The target was an alkylhydroperoxidase from Actinomycetes.

Target sequence: MQSTPEVTGAVQQLFKVMHSAGLEPLLLELVHLRASQINGCAPCAYAGVQAAKKRGETEDRLHSVAVWRETPFFTEPERAALELTEAATRIQDGRPGVTDEVWAAAAEHFDERQLSALVTHIALTGFFNHVNRAIREQAGKTW

Starting nanobody, numbered sequentially along the chain: EVQLVESGGGVVQPGGSLRLSCVASRISVSGRGMAWYRQTPGNQRDWLATIANKDITDYADSVKGRFTVSRDNAKNTVYLQMNSLRPEDTALYYCRDSTTDYWGQGTLVTVSS

All structures and binding changes came from a computational model assessing predicted interfaces, and none was measured.

## Candidate 1: T50I and T100F

As far as binding the target goes, T50I with T100F was predicted to be strongly detrimental. In the starting design, the first template, Thr50 of CDR2 hydrogen-bonded to target Glu24, while Thr100 of CDR3 grazed target Thr75. The variant could not be placed reliably. Isoleucine lacks the hydroxyl for that bond, although the bulk of phenylalanine may also have mattered.

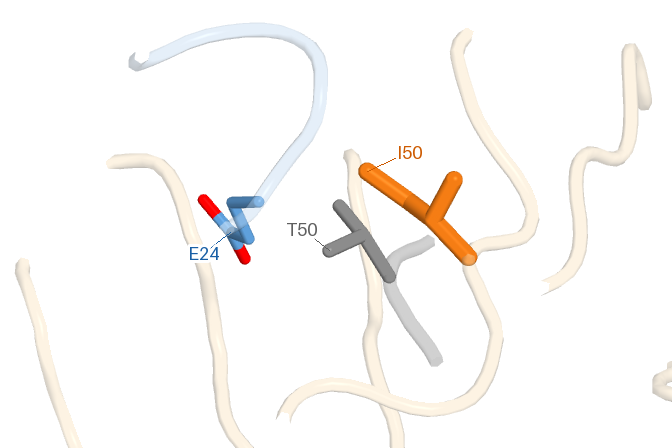
T50I beside target Glu24, with the old side chain in gray, the new one in orange and the target in blue. Each close-up shows one of several predicted models, with close polar atoms joined by dashes; only those that persist from model to model count as bonds in the text.

## Candidate 2: I56Q and D101L

For the I56Q/D101L variant, the predicted affinity declined. In CDR2, Ile56 had rested against target Arg55, whereas glutamine hydrogen-bonded to the backbone of target Lys54. In CDR3, Leu101 retained the contact with target Thr75 but lost the aspartate's packing and backbone hydrogen bond at target Glu76. These losses apparently outweighed both the new bond and the removal of a negative charge near Glu76.

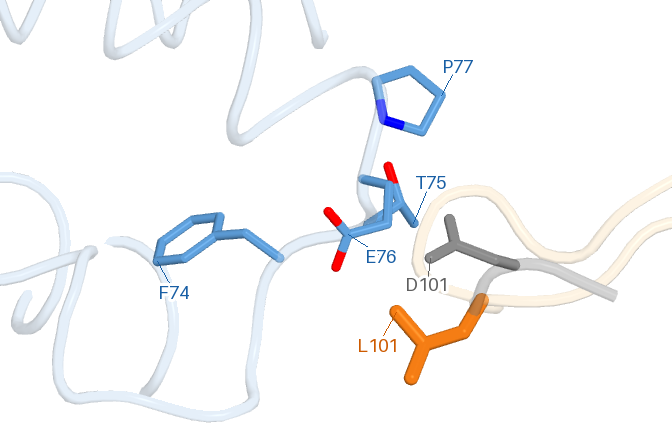
D101L with target Phe74, Thr75, Glu76 and Pro77.

## Candidate 3: T50P and S98D

T50P with S98D likely disfavored complex formation severely, and no dependable binding mode emerged. Proline removed the Thr50 hydroxyl that bonded to target Glu24 and may have distorted CDR2. Ser98 of CDR3 had lain just within reach of target Glu24, Thr75 and Glu78, so aspartate there also risked repulsion from both glutamates.

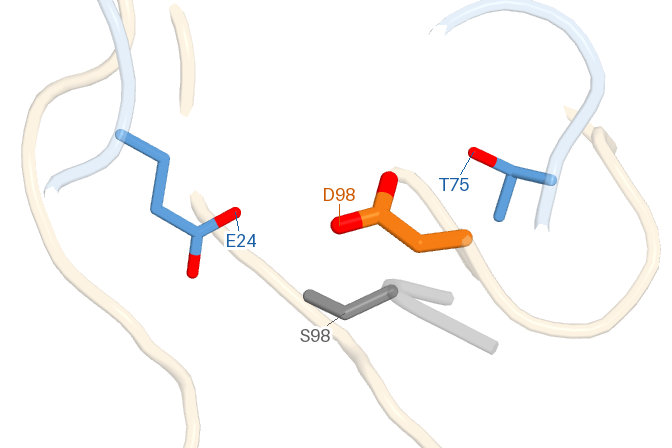
S98D overlaid on the template's pose, with target Glu24 and Thr75.

## Candidate 4: A52E and T100H

In terms of target binding, A52E with T100H was predicted to be highly detrimental. Ala52 of CDR2 had only brushed target Arg55 and Gly56, as binder Thr100 had brushed target Thr75. Glutamate might have paired with the arginine, but the complex could not be modelled with confidence. Either enlarged side chain may have lacked room.

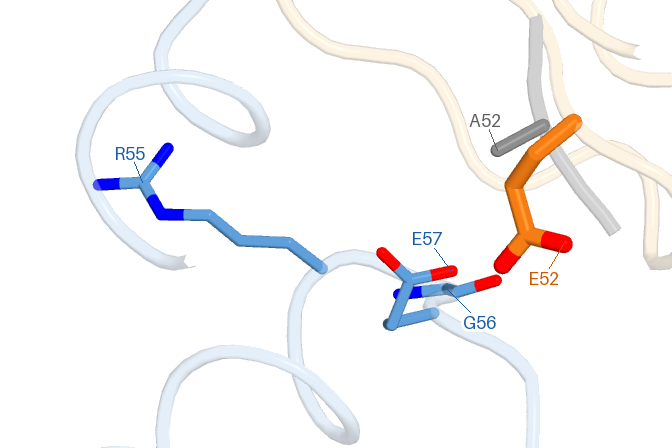
A52E overlaid on the template's pose, with target Arg55, Gly56 and Glu57.

## Candidate 5: S28D and T100S

With S28D and T100S, the computed affinity improved. Position 28, in CDR1, made no persistent target contact as either serine or aspartate. Binder Ser100, a methyl group smaller than threonine, kept the same marginal contact with target Thr75. The contacts therefore did not explain the gain. This candidate became the template.

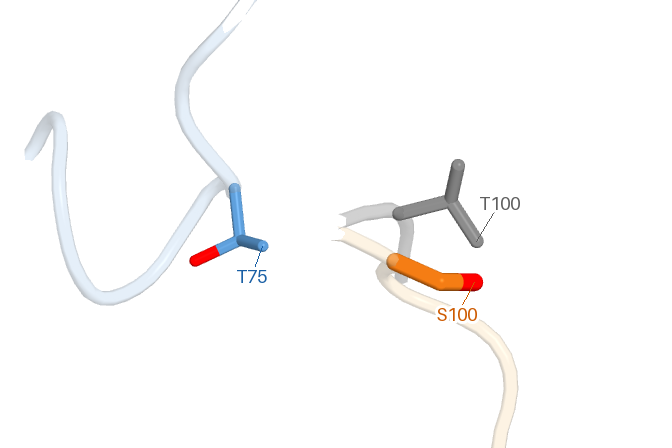
T100S beside target Thr75.

## Candidate 6: A52T and D101E

A52T with D101E likely weighed heavily against complex formation. Binder Thr52 skimmed target Arg55 and Gly56 just as alanine had. Binder Glu101 preserved the packing on target Thr75 and Glu76 and the hydrogen bond to the Glu76 backbone, while the close approach of like charges disappeared. Nothing in these contacts accounted for so large a loss.

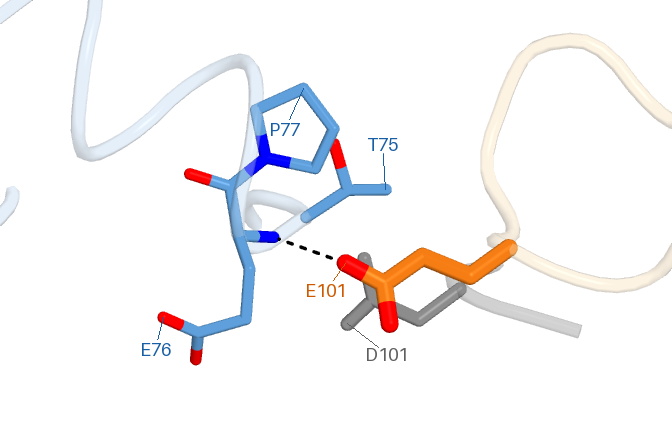
D101E with target Thr75, Glu76 and Pro77.

## Candidate 7: R96L and D101S

As far as binding goes, R96L with D101S was predicted to be very unfavorable, and the variant's position on the target was uncertain. Arg96 of CDR3 had made little contact beyond a glancing one with target Thr75, but leucine removed a positive charge facing an acidic surface. Serine may also have been too short to reproduce the bond from binder Asp101 to the target's Glu76 backbone.

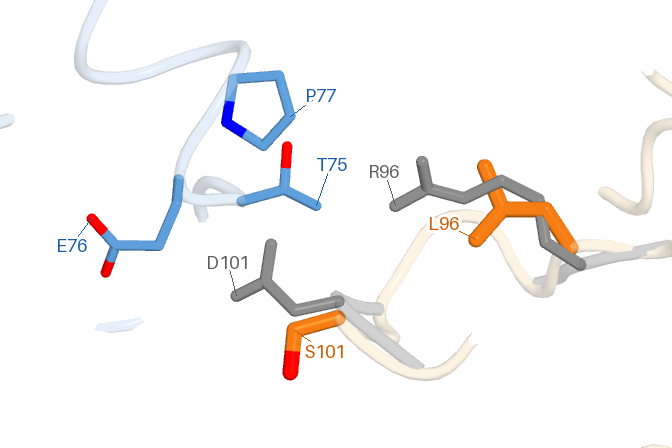
R96L and D101S overlaid on the template's pose, with target Thr75, Glu76 and Pro77.

## Candidate 8: T50N and D101E

For the T50N/D101E variant, the modelled affinity fell. Binder Asn50, although polar, lost the hydrogen bond to target Glu24 and merely grazed target Arg55. Binder Glu101 kept the aspartate's contacts, including the like-charge approach to target Glu76, and added packing on Pro77. Binder Ile56 also settled against target Lys54. Since the other contacts held or grew, the missing Glu24 bond was a plausible cause.

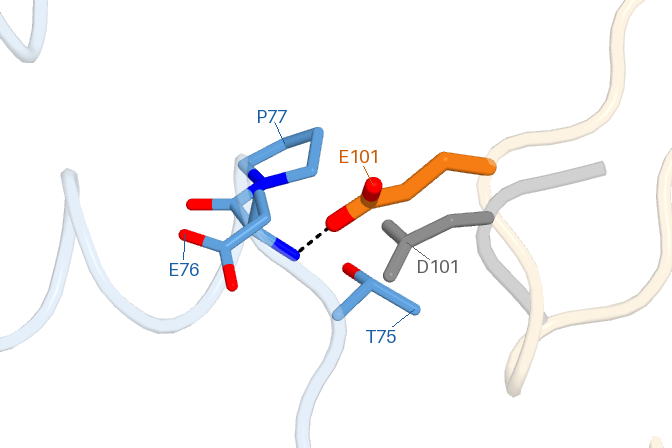
D101E beside target Thr75, Glu76 and Pro77.

## Candidate 9: I56V and S100D

I56V with S100D likely disfavored complex formation greatly, leaving no credible arrangement of the two chains. In the template, binder Ile56 and Ser100 made only slight contact with target Lys54 and Thr75, respectively. Valine merely shortened a peripheral side chain, so the new negative charge near the target's acidic Glu76 region seemed the likelier liability, though it was not tested alone.

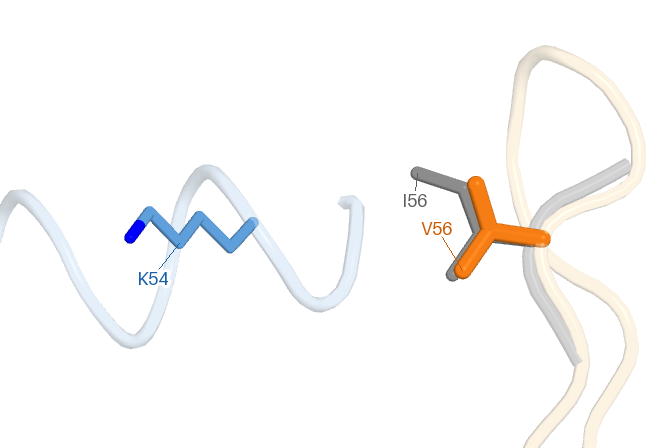
I56V overlaid on the template's pose, with target Lys54.

## Candidate 10: M34H and A52S

With respect to binding, M34H with A52S was predicted to be severely detrimental, and no reliable complex was obtained. Met34 of CDR1 had no lasting target contact, but this position usually points into the nanobody core, where polar histidine could disturb the fold. Serine added a hydroxyl to binder position 52, at the edge of target Arg55 and Gly56.

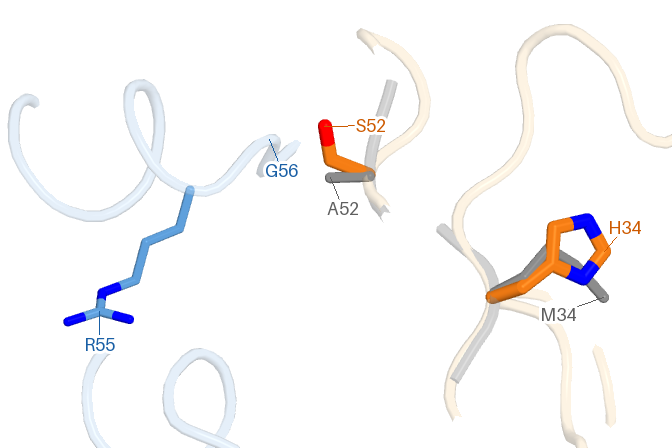
M34H and A52S overlaid on the template's pose, with target Arg55 and Gly56.

## Candidate 11: A52S and D101K

For the A52S/D101K variant, the expected affinity dropped sharply, and the binding mode was unresolved. Lysine at binder position 101 offered a charge complementary to target Glu76, but could not accept a backbone hydrogen bond as aspartate can. Ser52 again replaced the binder's alanine near target Arg55 and Gly56, so charge reversal could not be blamed alone.

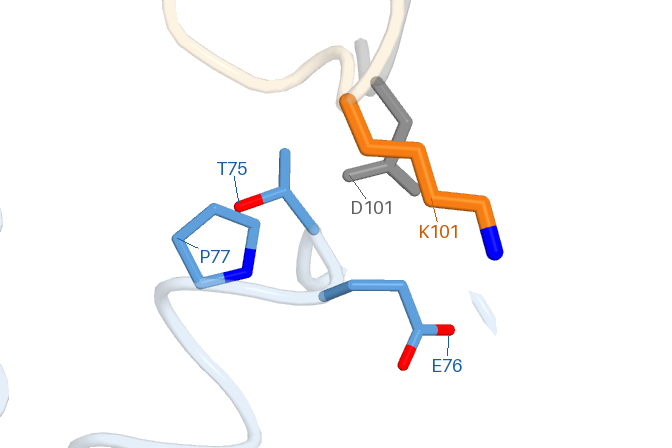
D101K overlaid on the template's pose, with target Thr75, Glu76 and Pro77.

## Candidate 12: N53S and D101N

N53S with D101N likely disfavored complex formation. In CDR2, Ser53 preserved the hydrogen bond that the template's asparagine made to the backbone of target Gly56. Binder Asn101 retained the Thr75 contact and Glu76 backbone bond, but no longer packed on target Glu76. Framework Gln44 also lost its backbone hydrogen bond to target Asp111. Any relief from neutralizing position 101 was apparently insufficient.

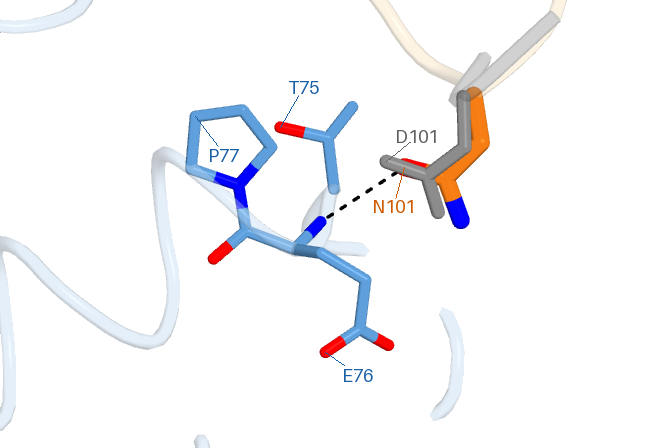
D101N with target Thr75, Glu76 and Pro77.

## Candidate 13: I56T and D58E

As far as binding the target goes, I56T with D58E was predicted to be beneficial. Binder Thr56, like isoleucine, scarcely reached target Lys54. In CDR2, Glu58 kept the aspartate's salt bridge to target Arg55, and its longer side chain packed against both Arg55 and Pro25.

Elsewhere, binder Tyr37 packed on target Glu24, binder Arg96 formed a salt bridge with that glutamate, and binder Ala52 packed on target Arg55. Binder Gln44 lost its backbone bond to target Asp111, and binder Asp101 drew away from target Glu76. The extra reach of Glu58 offered a reasonable explanation for the gain, although both substitutions were carried into the new template.

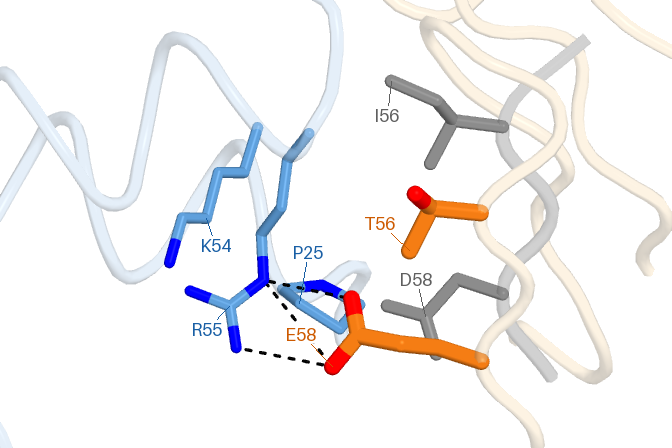
I56T and D58E with target Pro25, Lys54 and Arg55.

## Candidate 14: E58Y and D101T

With E58Y and D101T, the predicted affinity declined steeply, and the nanobody had no well-defined placement. Tyrosine could not supply the salt bridge from binder Glu58 to target Arg55, and its ring may have fitted poorly beside target Pro25. Binder Asp101 had packed only on target Thr75 in this template, which made position 58 the stronger suspect.

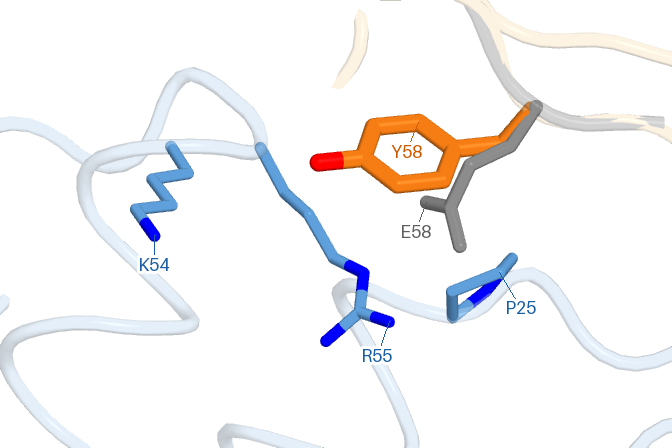
E58Y overlaid on the template's pose, with target Pro25, Lys54 and Arg55.

## Candidate 15: G33R and S98G

G33R with S98G likely favored complex formation. Gly33 of CDR1 had hardly contacted target Arg55 and Gly56. Arginine instead formed a salt bridge with target Glu24 and packed on Leu26, despite approaching the like-charged Arg61. Binder Gly98 gave up the hydrogen bond that Ser98 had made to Glu24 in the template and only grazed target Thr75, possibly leaving room for the arginine.

The packing by binder Tyr37 and Ala52 and the Arg96 salt bridge disappeared, so Arg33 seemed to take over as the partner of Glu24. Binder Gln44 regained its backbone bond to target Asp111, binder Asp46 hydrogen-bonded to target Gln114, and binder Asp101 again approached target Glu76. Both substitutions were kept.

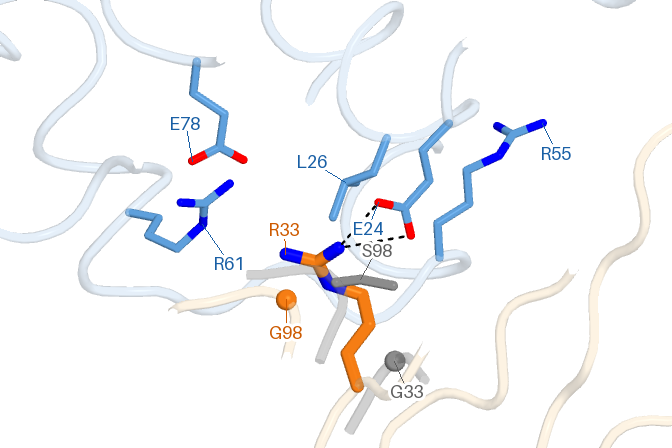
G33R and S98G with target Glu24, Leu26, Arg55, Arg61 and Glu78.

## The resulting design and the target's preferences

Candidate 15 was the best design overall, combining S28D, G33R, I56T, D58E, S98G and T100S. Its interface was modelled with confidence, and its predicted binding was far better than that of the starting nanobody.

Final sequence: EVQLVESGGGVVQPGGSLRLSCVASRIDVSGRRMAWYRQTPGNQRDWLATIANKDTTEYADSVKGRFTVSRDNAKNTVYLQMNSLRPEDTALYYCRDGTSDYWGQGTLVTVSS

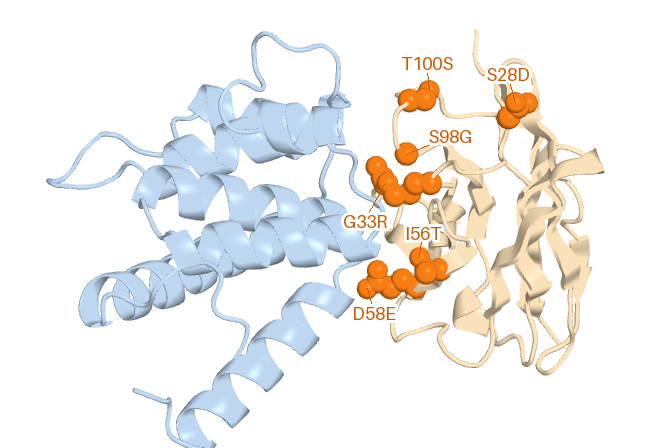
The final complex, with the target in pale blue, the binder in pale orange and the substituted side chains as orange spheres.

The predictions favored complementary partners for two charged target residues. Glu24 was served by arginine at binder position 33 and the hydroxyl of Thr50, while Arg55 was paired with glutamate at position 58, long enough also to pack on target Pro25. Binder Asp101 held target Thr75 and the Glu76 backbone, and despite the neighboring like charge, every candidate that replaced it fared worse.

The framework supplied the rest of the interface and was never varied. Its Trp47 lay across target Gly22 to Pro25, Gln44 engaged target Glu108 to Asp111, Arg45 bonded to target Gln114 through backbone, and Asp46 formed a salt bridge with target Arg113.

Elsewhere on the binder, the predictions favored small, uncharged residues: alanine at 52, glycine at 98 and serine at 100. They argued against replacing Thr50, enlarging Ala52, removing the acid at 58, placing aspartate at 98 or 100, or putting a ring at 100. Because substitutions always came in pairs, each of these preferences remained an inference.